# A helical minibinder against an archaeal thioredoxin family protein

The target was a thioredoxin family protein from the TACK group of archaea. Its binding site spanned helices, strands and loops, with exposed hydrophobic side chains set among charged ones. All structures and binding effects described here were computed, and none was measured.

Target sequence: MKIGESMPSFKLKDIYGREISEEDFKDKRILVLIFASNVCPVYRDYEDRIIQIQKEYRNKNVQIIAINSNAGEKESIEEMKKRAIEKGYNFPYLKDESQELATKLGAICTPHVFIFDEKRKLRYQGRIDDNRNPNLVKSNDLRKALDLLLESKEIQEPITRPFGCSIVWKN

Starting binder, 85 residues: NKKKELYEEILEIIEKGELYRYKTMEKFYEKAEELGKEEEAEKKALELLKKYAKENGYSPMEYYNARMALKAAFEMLREKRKKKQ

In silico complex, binder last:
């Protein structure tokens, strides 16, 4: 997906069985889609950081939405619910069962971040930051992108290389 | 006056934004269970969440997600405690 392109529409079930669409977030200034997995060790290393970012940016009208596009028994909505409640997710967690959203965005791994502005144009895609170990982070890419958008400034590095477990595609 | 202390504790959890912390909710649930008040505590927690969400300008989706997370946490803790009995 190219910088400046429009966010694709989606209609996905959350961990409570309700269908959620992009329209349910029209009151939010900035949307952050993050591709997630219940079992990916790299994504798991980031869960606390994602939770903390949502907590910090909620009052700035930023909404994180986690998307599980992975096939497999341990990636079911029921397993997603168990993980989300046990870890304390403070953001919606949606199942991309058809994998169409992952395909349209060009998601390749978990975590993989996509940031959409007020007009729902893509302004950033890539990694959360540069290290699985939070004590070794030297570049807070997601936070920098959000801060620049909130200040109405240009994002100097709008594309970074994501890293993590490859998305598990259906046949 | 342990019942009053229990309700004050859940309000503090909500105000600190810790209702999403499963370990915190587990400790709270255990205290409520010891008093035989886990259903009353759940109902009170949902009441306090609604009031807190209104006072703090939660969007409909934010309130929905918080309410469902709180309900799910109580459900999971209830089921976990049944299996230990």
């Amino acid at each position: 997906m190219k910088i400046g392109e429009s966010m694709p529409s989606f209609k996905l079930k959350d961990i409570y069985g309700r269908e959620i669409s992009e329209e349910d977030f029209k009151d939010k200034r900035i949307l952050v889609l993050i591709f997630a997995s219940n079992v990916c060790p790299v994504y798991r290393d980031y869960e606390d950081r994602i939770i903390q970012i949502q907590k910090e940016y909620r009052n700035k009208n930023v909404q994180i939405i986690a998307i599980n596009s992975n096939a497999g028994e341990k990636e079911s909505i029921e397993e997603m619910k168990k993980r989300a409640i046990e870890k304390g997710y403070n953001f919606p967690y949606l199942k991309d069962e058809s994998q169409e959203l992952a395909t349209k965005l060009g998601a390749i791994c978990t975590p993989h971040v996509f940031i959409f502005d007020e007009k729902r144009k893509l302004r950033y895609q890539g990694r959360i930051d540069d290290n699985r170990n939070p004590n070794l982070v030297k570049s807070n890419d997601l936070r920098k992108a959000l801060d620049l958008l909130l200040e109405s400034k240009e994002i100097q590095e709008p594309i970074t290389r994501p890293f993590g477990c490859s998305i598990v595609w259906k046949n | 006056n342990k019942k009053k202390e229990l309700y004050e504790e859940i309000l503090e959890i909500i105000e600190k934004g810790e209702l999403y912390r499963y370990k915190t909710m587990e400790k709270f649930y255990e205290k409520a269970e010891e008093l035989g008040k886990e259903e009353e505590a759940e109902k009170k927690a949902l009441e306090l969440l609604k009031k807190y969400a209104k006072e703090n300008g939660y969007s409909p989706m934010e309130y929905y997600n918080a309410r469902m997370a709180l309900k799910a946490a109580f459900e999971m803790l209830r089921e976990k405690r049944k299996k230990k009995q």

The binder's fourth helix supplied most of the interface. Its M61 rested on target I20, D24 and F25, its E62 paired with target K28 and R58, and its Y64 met target D14, Y16 and R18. Farther along, binder M68 and A69 contacted target Y16, A72 and M76 lay against target I85, and E75 paired with target K81. Binder Y20, Y22, N56 and Y58 added contacts from outside this helix.

Each design was made from the best binder so far, the incumbent, and compared with it. Mutations always refer to the binder.

## The fourth helix and the loop before it

The first design, Y22F with G57D and S59Q, was predicted to bind more weakly than the starting binder. In the second helix, F22 kept the tyrosine's contacts with target I85 and E86. In the loop, D57 made no lasting contact, while Q59 hydrogen-bonded to target K28, N61 and the backbone of D27. Binder N56, however, lost its backbone hydrogen bond to target R58. Replacing a flexible glycine may have cost more than the new bonds returned.

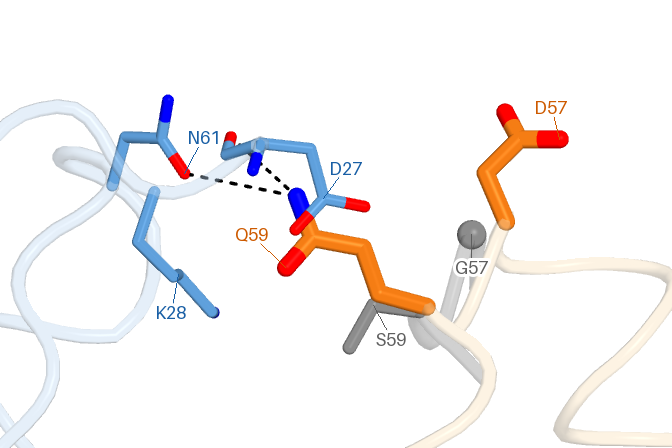
S59Q and G57D near target D27, K28 and N61, with old side chains gray, new ones orange and target residues blue. The close-ups each come from a single predicted structure, whose polar contacts are dashed; the text counts only contacts that most of the models share.

M61L with N65H also scored below the incumbent. Where methionine had spanned target I20, D24 and F25, the shorter, branched leucine reached only F25. H65 turned a glancing contact into packing against target N90 and a hydrogen bond to the F91 backbone, but binder N56 and E62 lost contacts with the target's basic residues. Methionine's reach may have mattered, although neither mutation was tested alone.

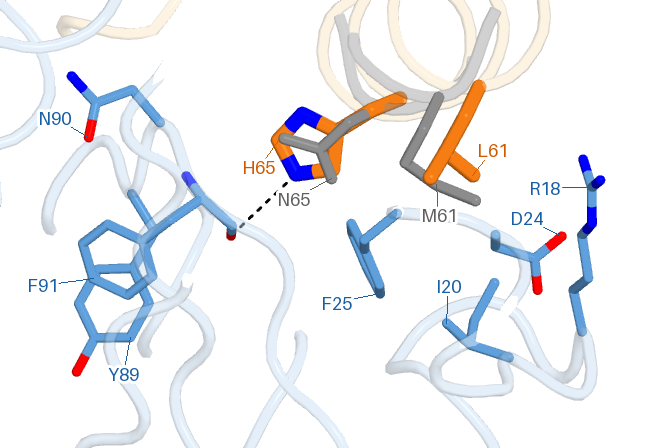
M61L and N65H with target I20, D24, F25, N90 and F91.

Together, Y20F, Y64D and E75P were expected to reduce affinity greatly. Binder Y20, in a loop, had lain along target G88, Y89 and N90, whereas phenylalanine touched only G88. D64 formed a salt bridge with target R18 but gave up the tyrosine's packing and its hydrogen bond to target D14. P75 lost the salt bridge to target K81, and proline may also have distorted the helix.

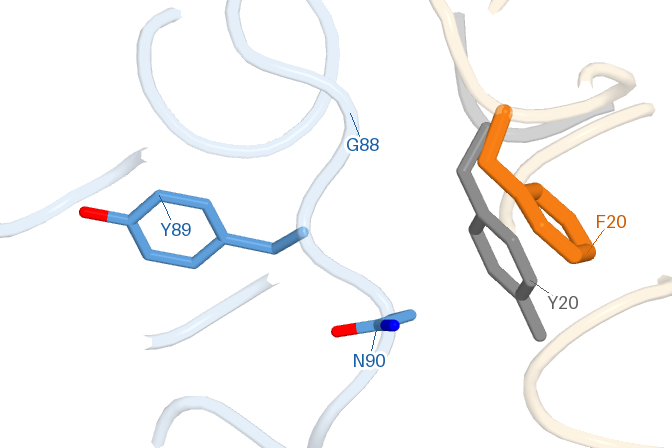
Y20F beside target G88, Y89 and N90.

The design carrying Y58H, M68I and A73F scored far below the incumbent. Originally, Y58 had leaned on target R58, M68 had rested on target Y16, and A73 had grazed target I85. The variant could not be placed reliably on the target, so its contacts offered no explanation.

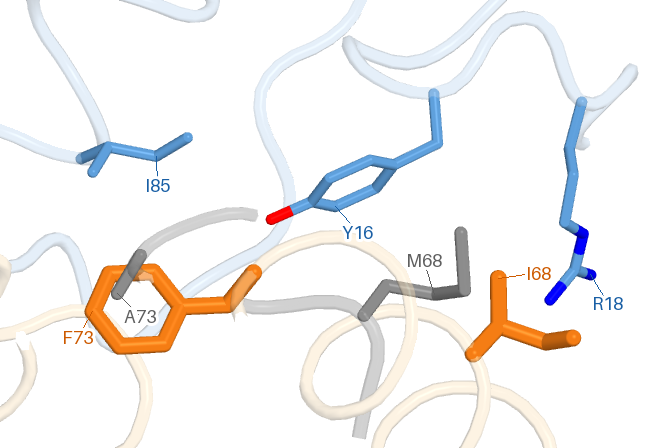
M68I and A73F with target Y16, R18 and I85.

## The interface tyrosines and their neighbors

Y64R with N65R was predicted to bind much more weakly. R64 still touched target R18, but it brought like charges together and lost the tyrosine's contacts with target D14 and Y16. R65 settled against target P92, while binder M61 slipped off target I20. Repulsion and the missing aromatic ring were both plausible causes.

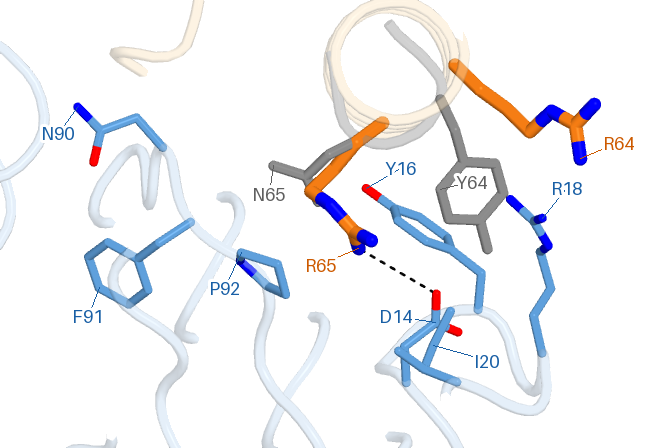
Y64R and N65R among target D14, Y16, R18 and P92.

Y20M, Y22W and A73N were expected to leave affinity about unchanged, and the incumbent stayed. M20 retained contact with target G88 and N90, though not Y89. W22 covered target I85 and E86 as tyrosine had, and N73 remained at the fringe of I85. Binder positions 20 and 22 thus seemed to accept other large side chains that preserved most of the packing.

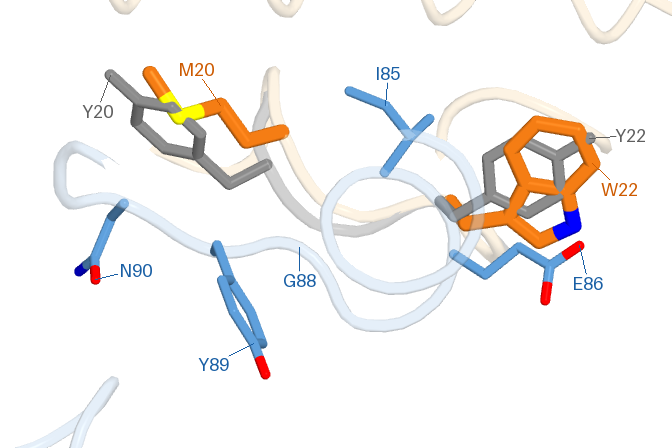
Y20M and Y22W beside target I85, E86, G88, Y89 and N90.

Pairing Y64F with N65L was expected to hurt binding severely. Phenylalanine kept a ring against target Y16 and R18 but had no hydroxyl to bond with target D14. L65 touched target F91, and the backbone hydrogen bonds from binder N56 to target R58 and from binder A69 to target Y16 disappeared. The result suggested that a ring alone was insufficient at position 64, though the leucine could have shared the blame.

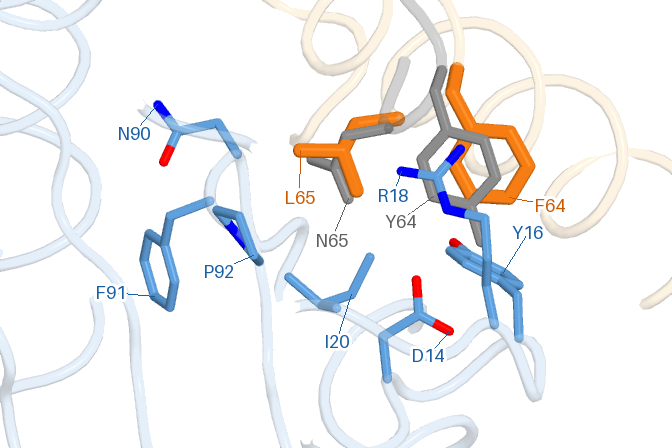
Y64F and N65L with target D14, Y16, R18 and F91.

## The salt bridges and the surface around target R18

With Y58H, E62Q and E75A, the binder scored far below the incumbent. These mutations removed the charges that had paired with target K28, R58 and K81, along with the tyrosine beside R58. Weaker electrostatic attraction was a reasonable guess, but no dependable model of the complex emerged to support it.

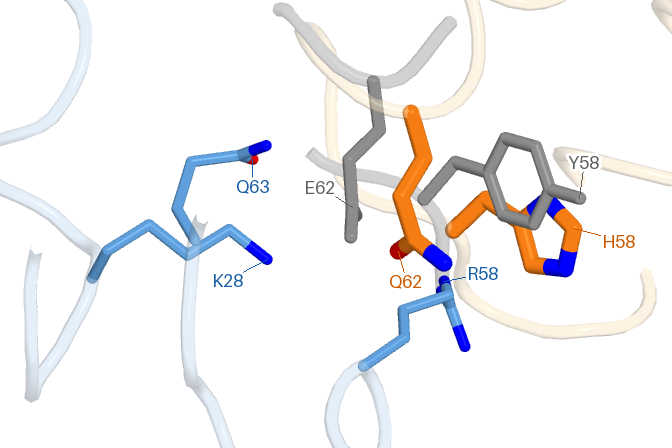
E62Q and Y58H laid onto the earlier design's pose, near target K28, R58 and Q63.

Much weaker binding was predicted for Y22K with Y64E. K22 exchanged packing on target I85 and E86 for a salt bridge to E86. E64 only brushed target R18 despite its complementary charge, and binder E75 lost its pairing with target K81. Charged side chains appeared to be poor substitutes for the broad surfaces of these rings.

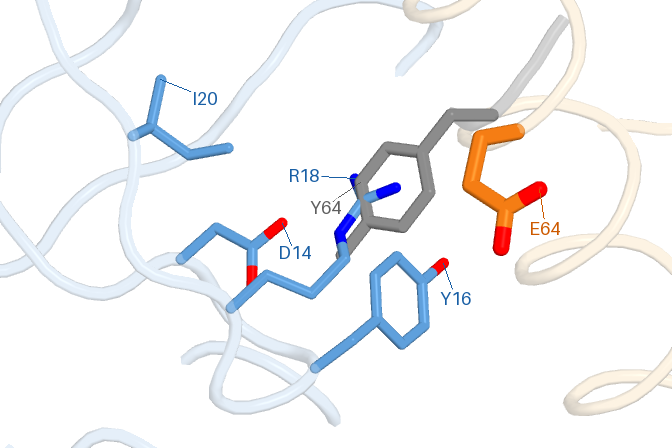
Y64E facing target D14, Y16, R18 and I20.

Y64E combined with A72L likewise scored far below the incumbent. The mutations removed the tyrosine that bonded to target D14 and enlarged the alanine lying against target I85. Leucine might have crowded that close approach, but the binding arrangement was too uncertain to tell.

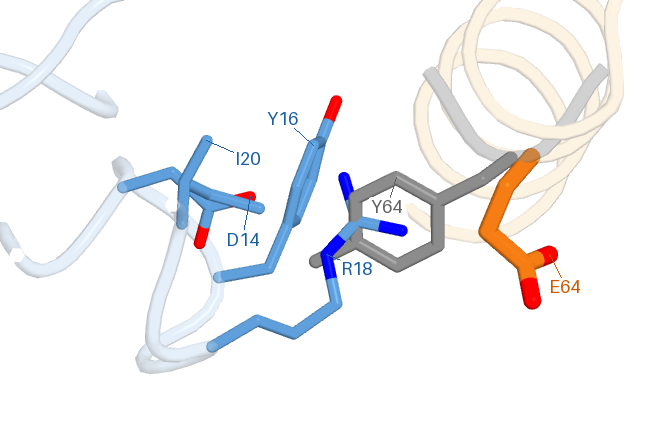
Y64E shown with target D14, Y16, R18 and I20.

E62D and A69L together were expected to reduce affinity. Glutamate had both packed and formed salt bridges with target K28 and R58, while the shorter aspartate kept only the bridge to K28. L69 preserved the backbone hydrogen bond to target Y16 and added contact with target I85, but binder E75 parted from target K81. The extra bulk at position 69 may have shifted the helix, although the two effects were not separated.

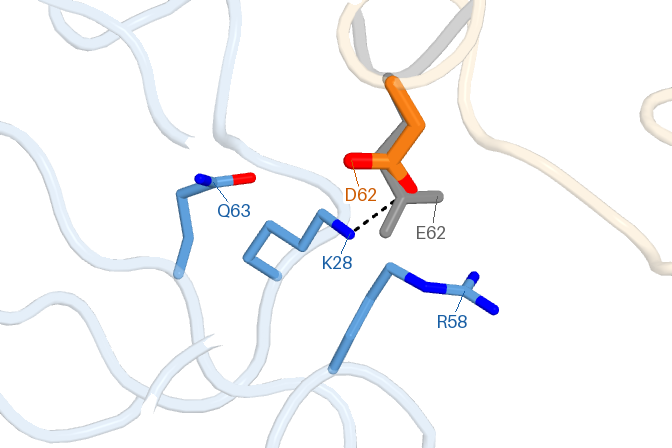
E62D near target K28, R58 and Q63.

The combination of Y20R, Y64A and E75K was predicted to bind far more weakly. R20 left the target's G88 to N90 stretch and merely grazed K87, and A64 hardly reached target R18. K75 put a positive charge where target K81 had found a negative partner, and it made no persistent contact. Binder N65 and M68 picked up contacts with target R18, apparently too little to compensate.

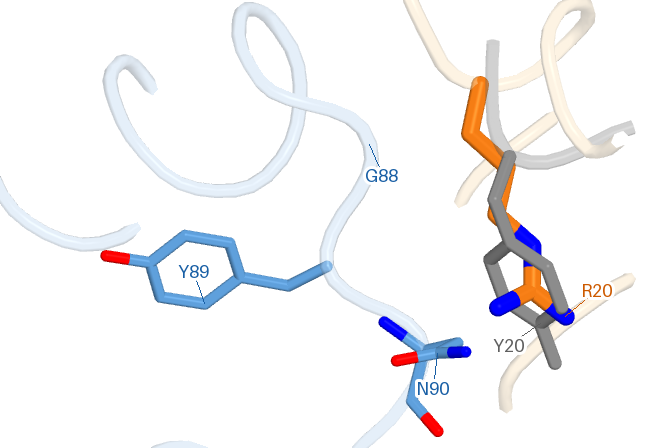
Y20R beside target G88, Y89 and N90.

A large loss of affinity was expected from Y64K with A73L. Like arginine before it, K64 set a positive charge near target R18 and gave up target D14 and Y16. L73 gained packing on target I85, but binder Y22 lost its own contact there, and binder M61 left target I20. The loss of the tyrosine was again a likely contributor.

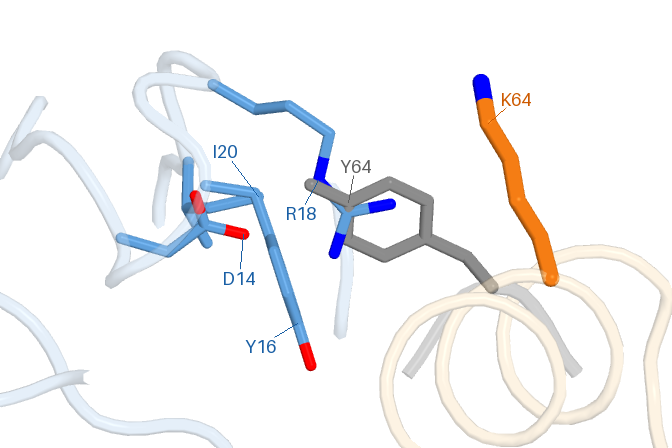
Y64K with target D14, Y16, R18 and I20.

## The flanks at target K28 and I85

Y58W with E62D was predicted to bind more tightly, and this design became the incumbent. Unlike the tyrosine, which had leaned on target R58, W58 had no lasting contact with the target. D62 kept the salt bridge to target K28, and binder N56 lost its bond to target R58. Elsewhere, binder E18 gained a salt bridge with target K55, and binder M76 extended onto target E86.

The contacts at the mutated positions did not explain the gain. Since E62D had scored lower alongside A69L, its partner mutation evidently mattered, and tryptophan may have acted through the shape of the binder's loop.

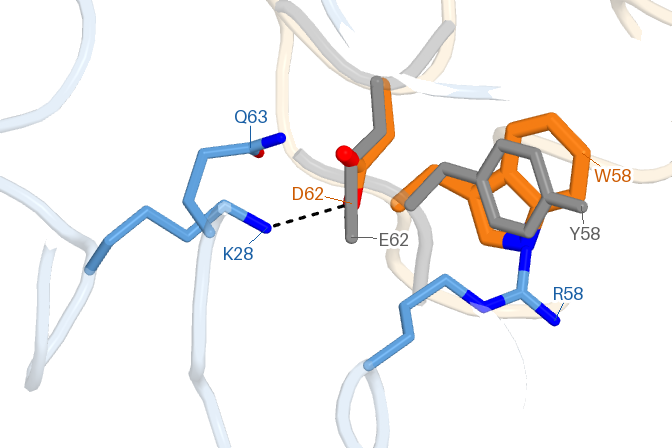
E62D and Y58W near target K28, R58 and Q63.

Added to this incumbent, Y20A, N65L and M76L were expected to hurt binding badly. A20 reached only target G88, L65 rested on target P92, and L76 just skimmed target I85 where methionine had covered I85 and E86. Binder Y22 also came away from those two residues, and binder E18 lost target K55. Shortening the side chains at positions 20 and 76 probably loosened this whole flank.

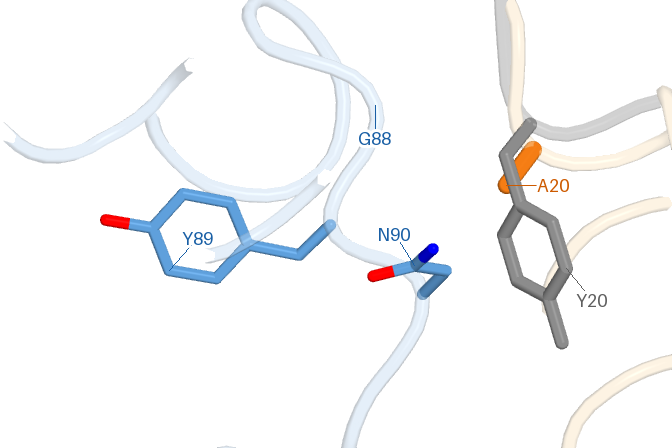
Y20A beside target G88, Y89 and N90.

The design with Y22N, E75Q and M76L scored far below the incumbent. N22 replaced aromatic packing with hydrogen bonds to the backbone of target I85 and E86. Neutral Q75 lost target K81, L76 touched target I85 but no longer E86, and binder A69 lost its bond to target Y16. The new hydrogen bonds seemed unable to make up for the lost packing and charge pairing.

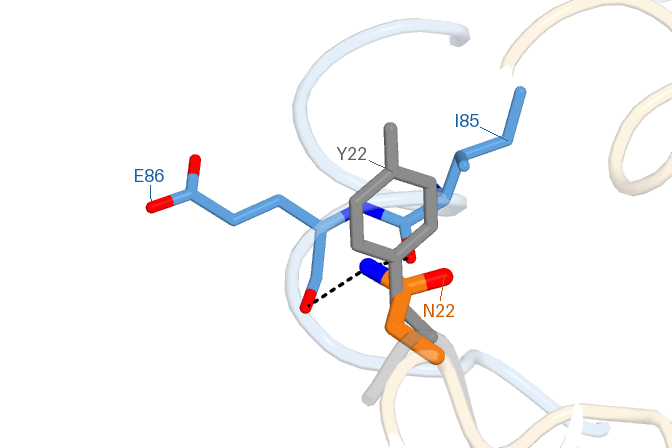
Y22N next to target I85 and E86.

## Target Y16 and the binder's outlying positions

K31R, E42L and M68E were expected to enhance affinity, and all three were kept. Binder positions 31 and 42, in the second and third helices, made no sustained contact with the target before or after. E68 lay against target Y16 as methionine had, while the salt bridge from binder E18 to target K55 was lost. These contacts did not account for the improvement. Glutamate's methylene groups can pack on a ring while its charge stays solvated, and the other mutations might have stabilized the binder's helices, but none could be credited individually.

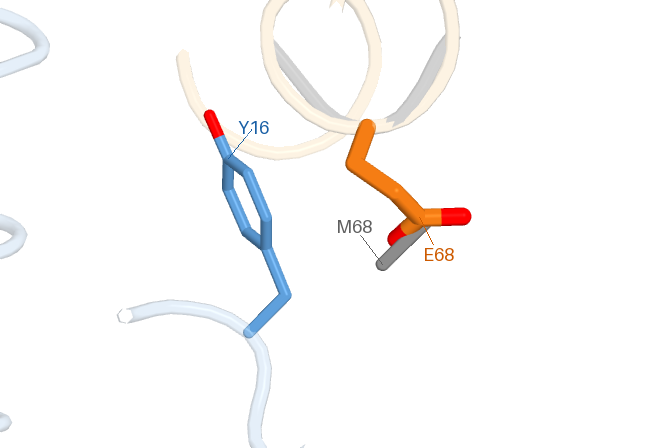
M68E beside target Y16.

## What the target asked of a binder

The best design overall carried K31R, E42L, Y58W, E62D and M68E, and it was predicted to bind much more tightly than the starting binder. Its interface was modelled with confidence, and in that model binder D62 formed salt bridges with both target K28 and R58.

Final binder: NKKKELYEEILEIIEKGELYRYKTMEKFYERAEELGKEEEALKKALELLKKYAKENGWSPMDYYNAREALKAAFEMLREKRKKKQ

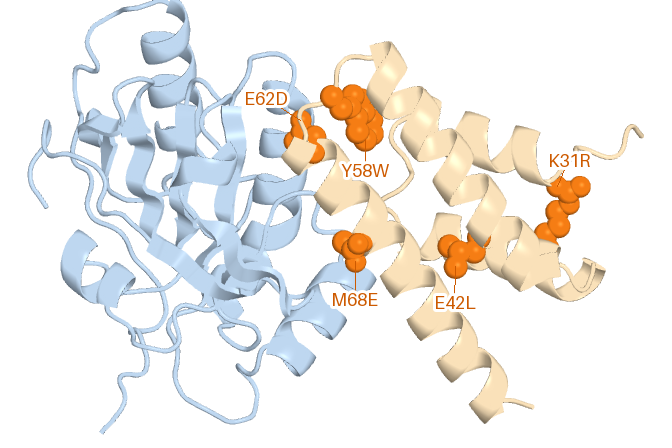
The final complex, with the target pale blue, the binder pale orange and the side chains that differ from the start as orange spheres.

Because mutations always came in groups, the preferences at single positions remained inferences. The predictions most consistently favored tyrosine at binder position 64, with its ring against target Y16 and R18 and a hydrogen bond to target D14. Every design that replaced it, whether with an acid, a base, alanine or phenylalanine, scored far lower.

Around that tyrosine, the predictions favored large packing side chains at binder positions 20 and 22, facing the target's G88 to N90 loop and its I85 and E86. They favored methionine at binder position 61, against target I20, D24 and F25, and at position 76, against target K82, I85 and E86. Acidic residues suited the basic edges of the site: aspartate or glutamate at binder position 62 for target K28 and R58, and glutamate at position 75 for target K81. Binder position 68 accepted methionine or glutamate against target Y16.

The changes to avoid, by these predictions, were placing positive charge next to target R18, removing either of those acids, and enlarging binder N65, A69 or A72. Designs that gained contacts at the expense of established ones usually scored lower, while both predicted improvements kept the central tyrosine, the flanking hydrophobic packing and the two acidic anchors in place.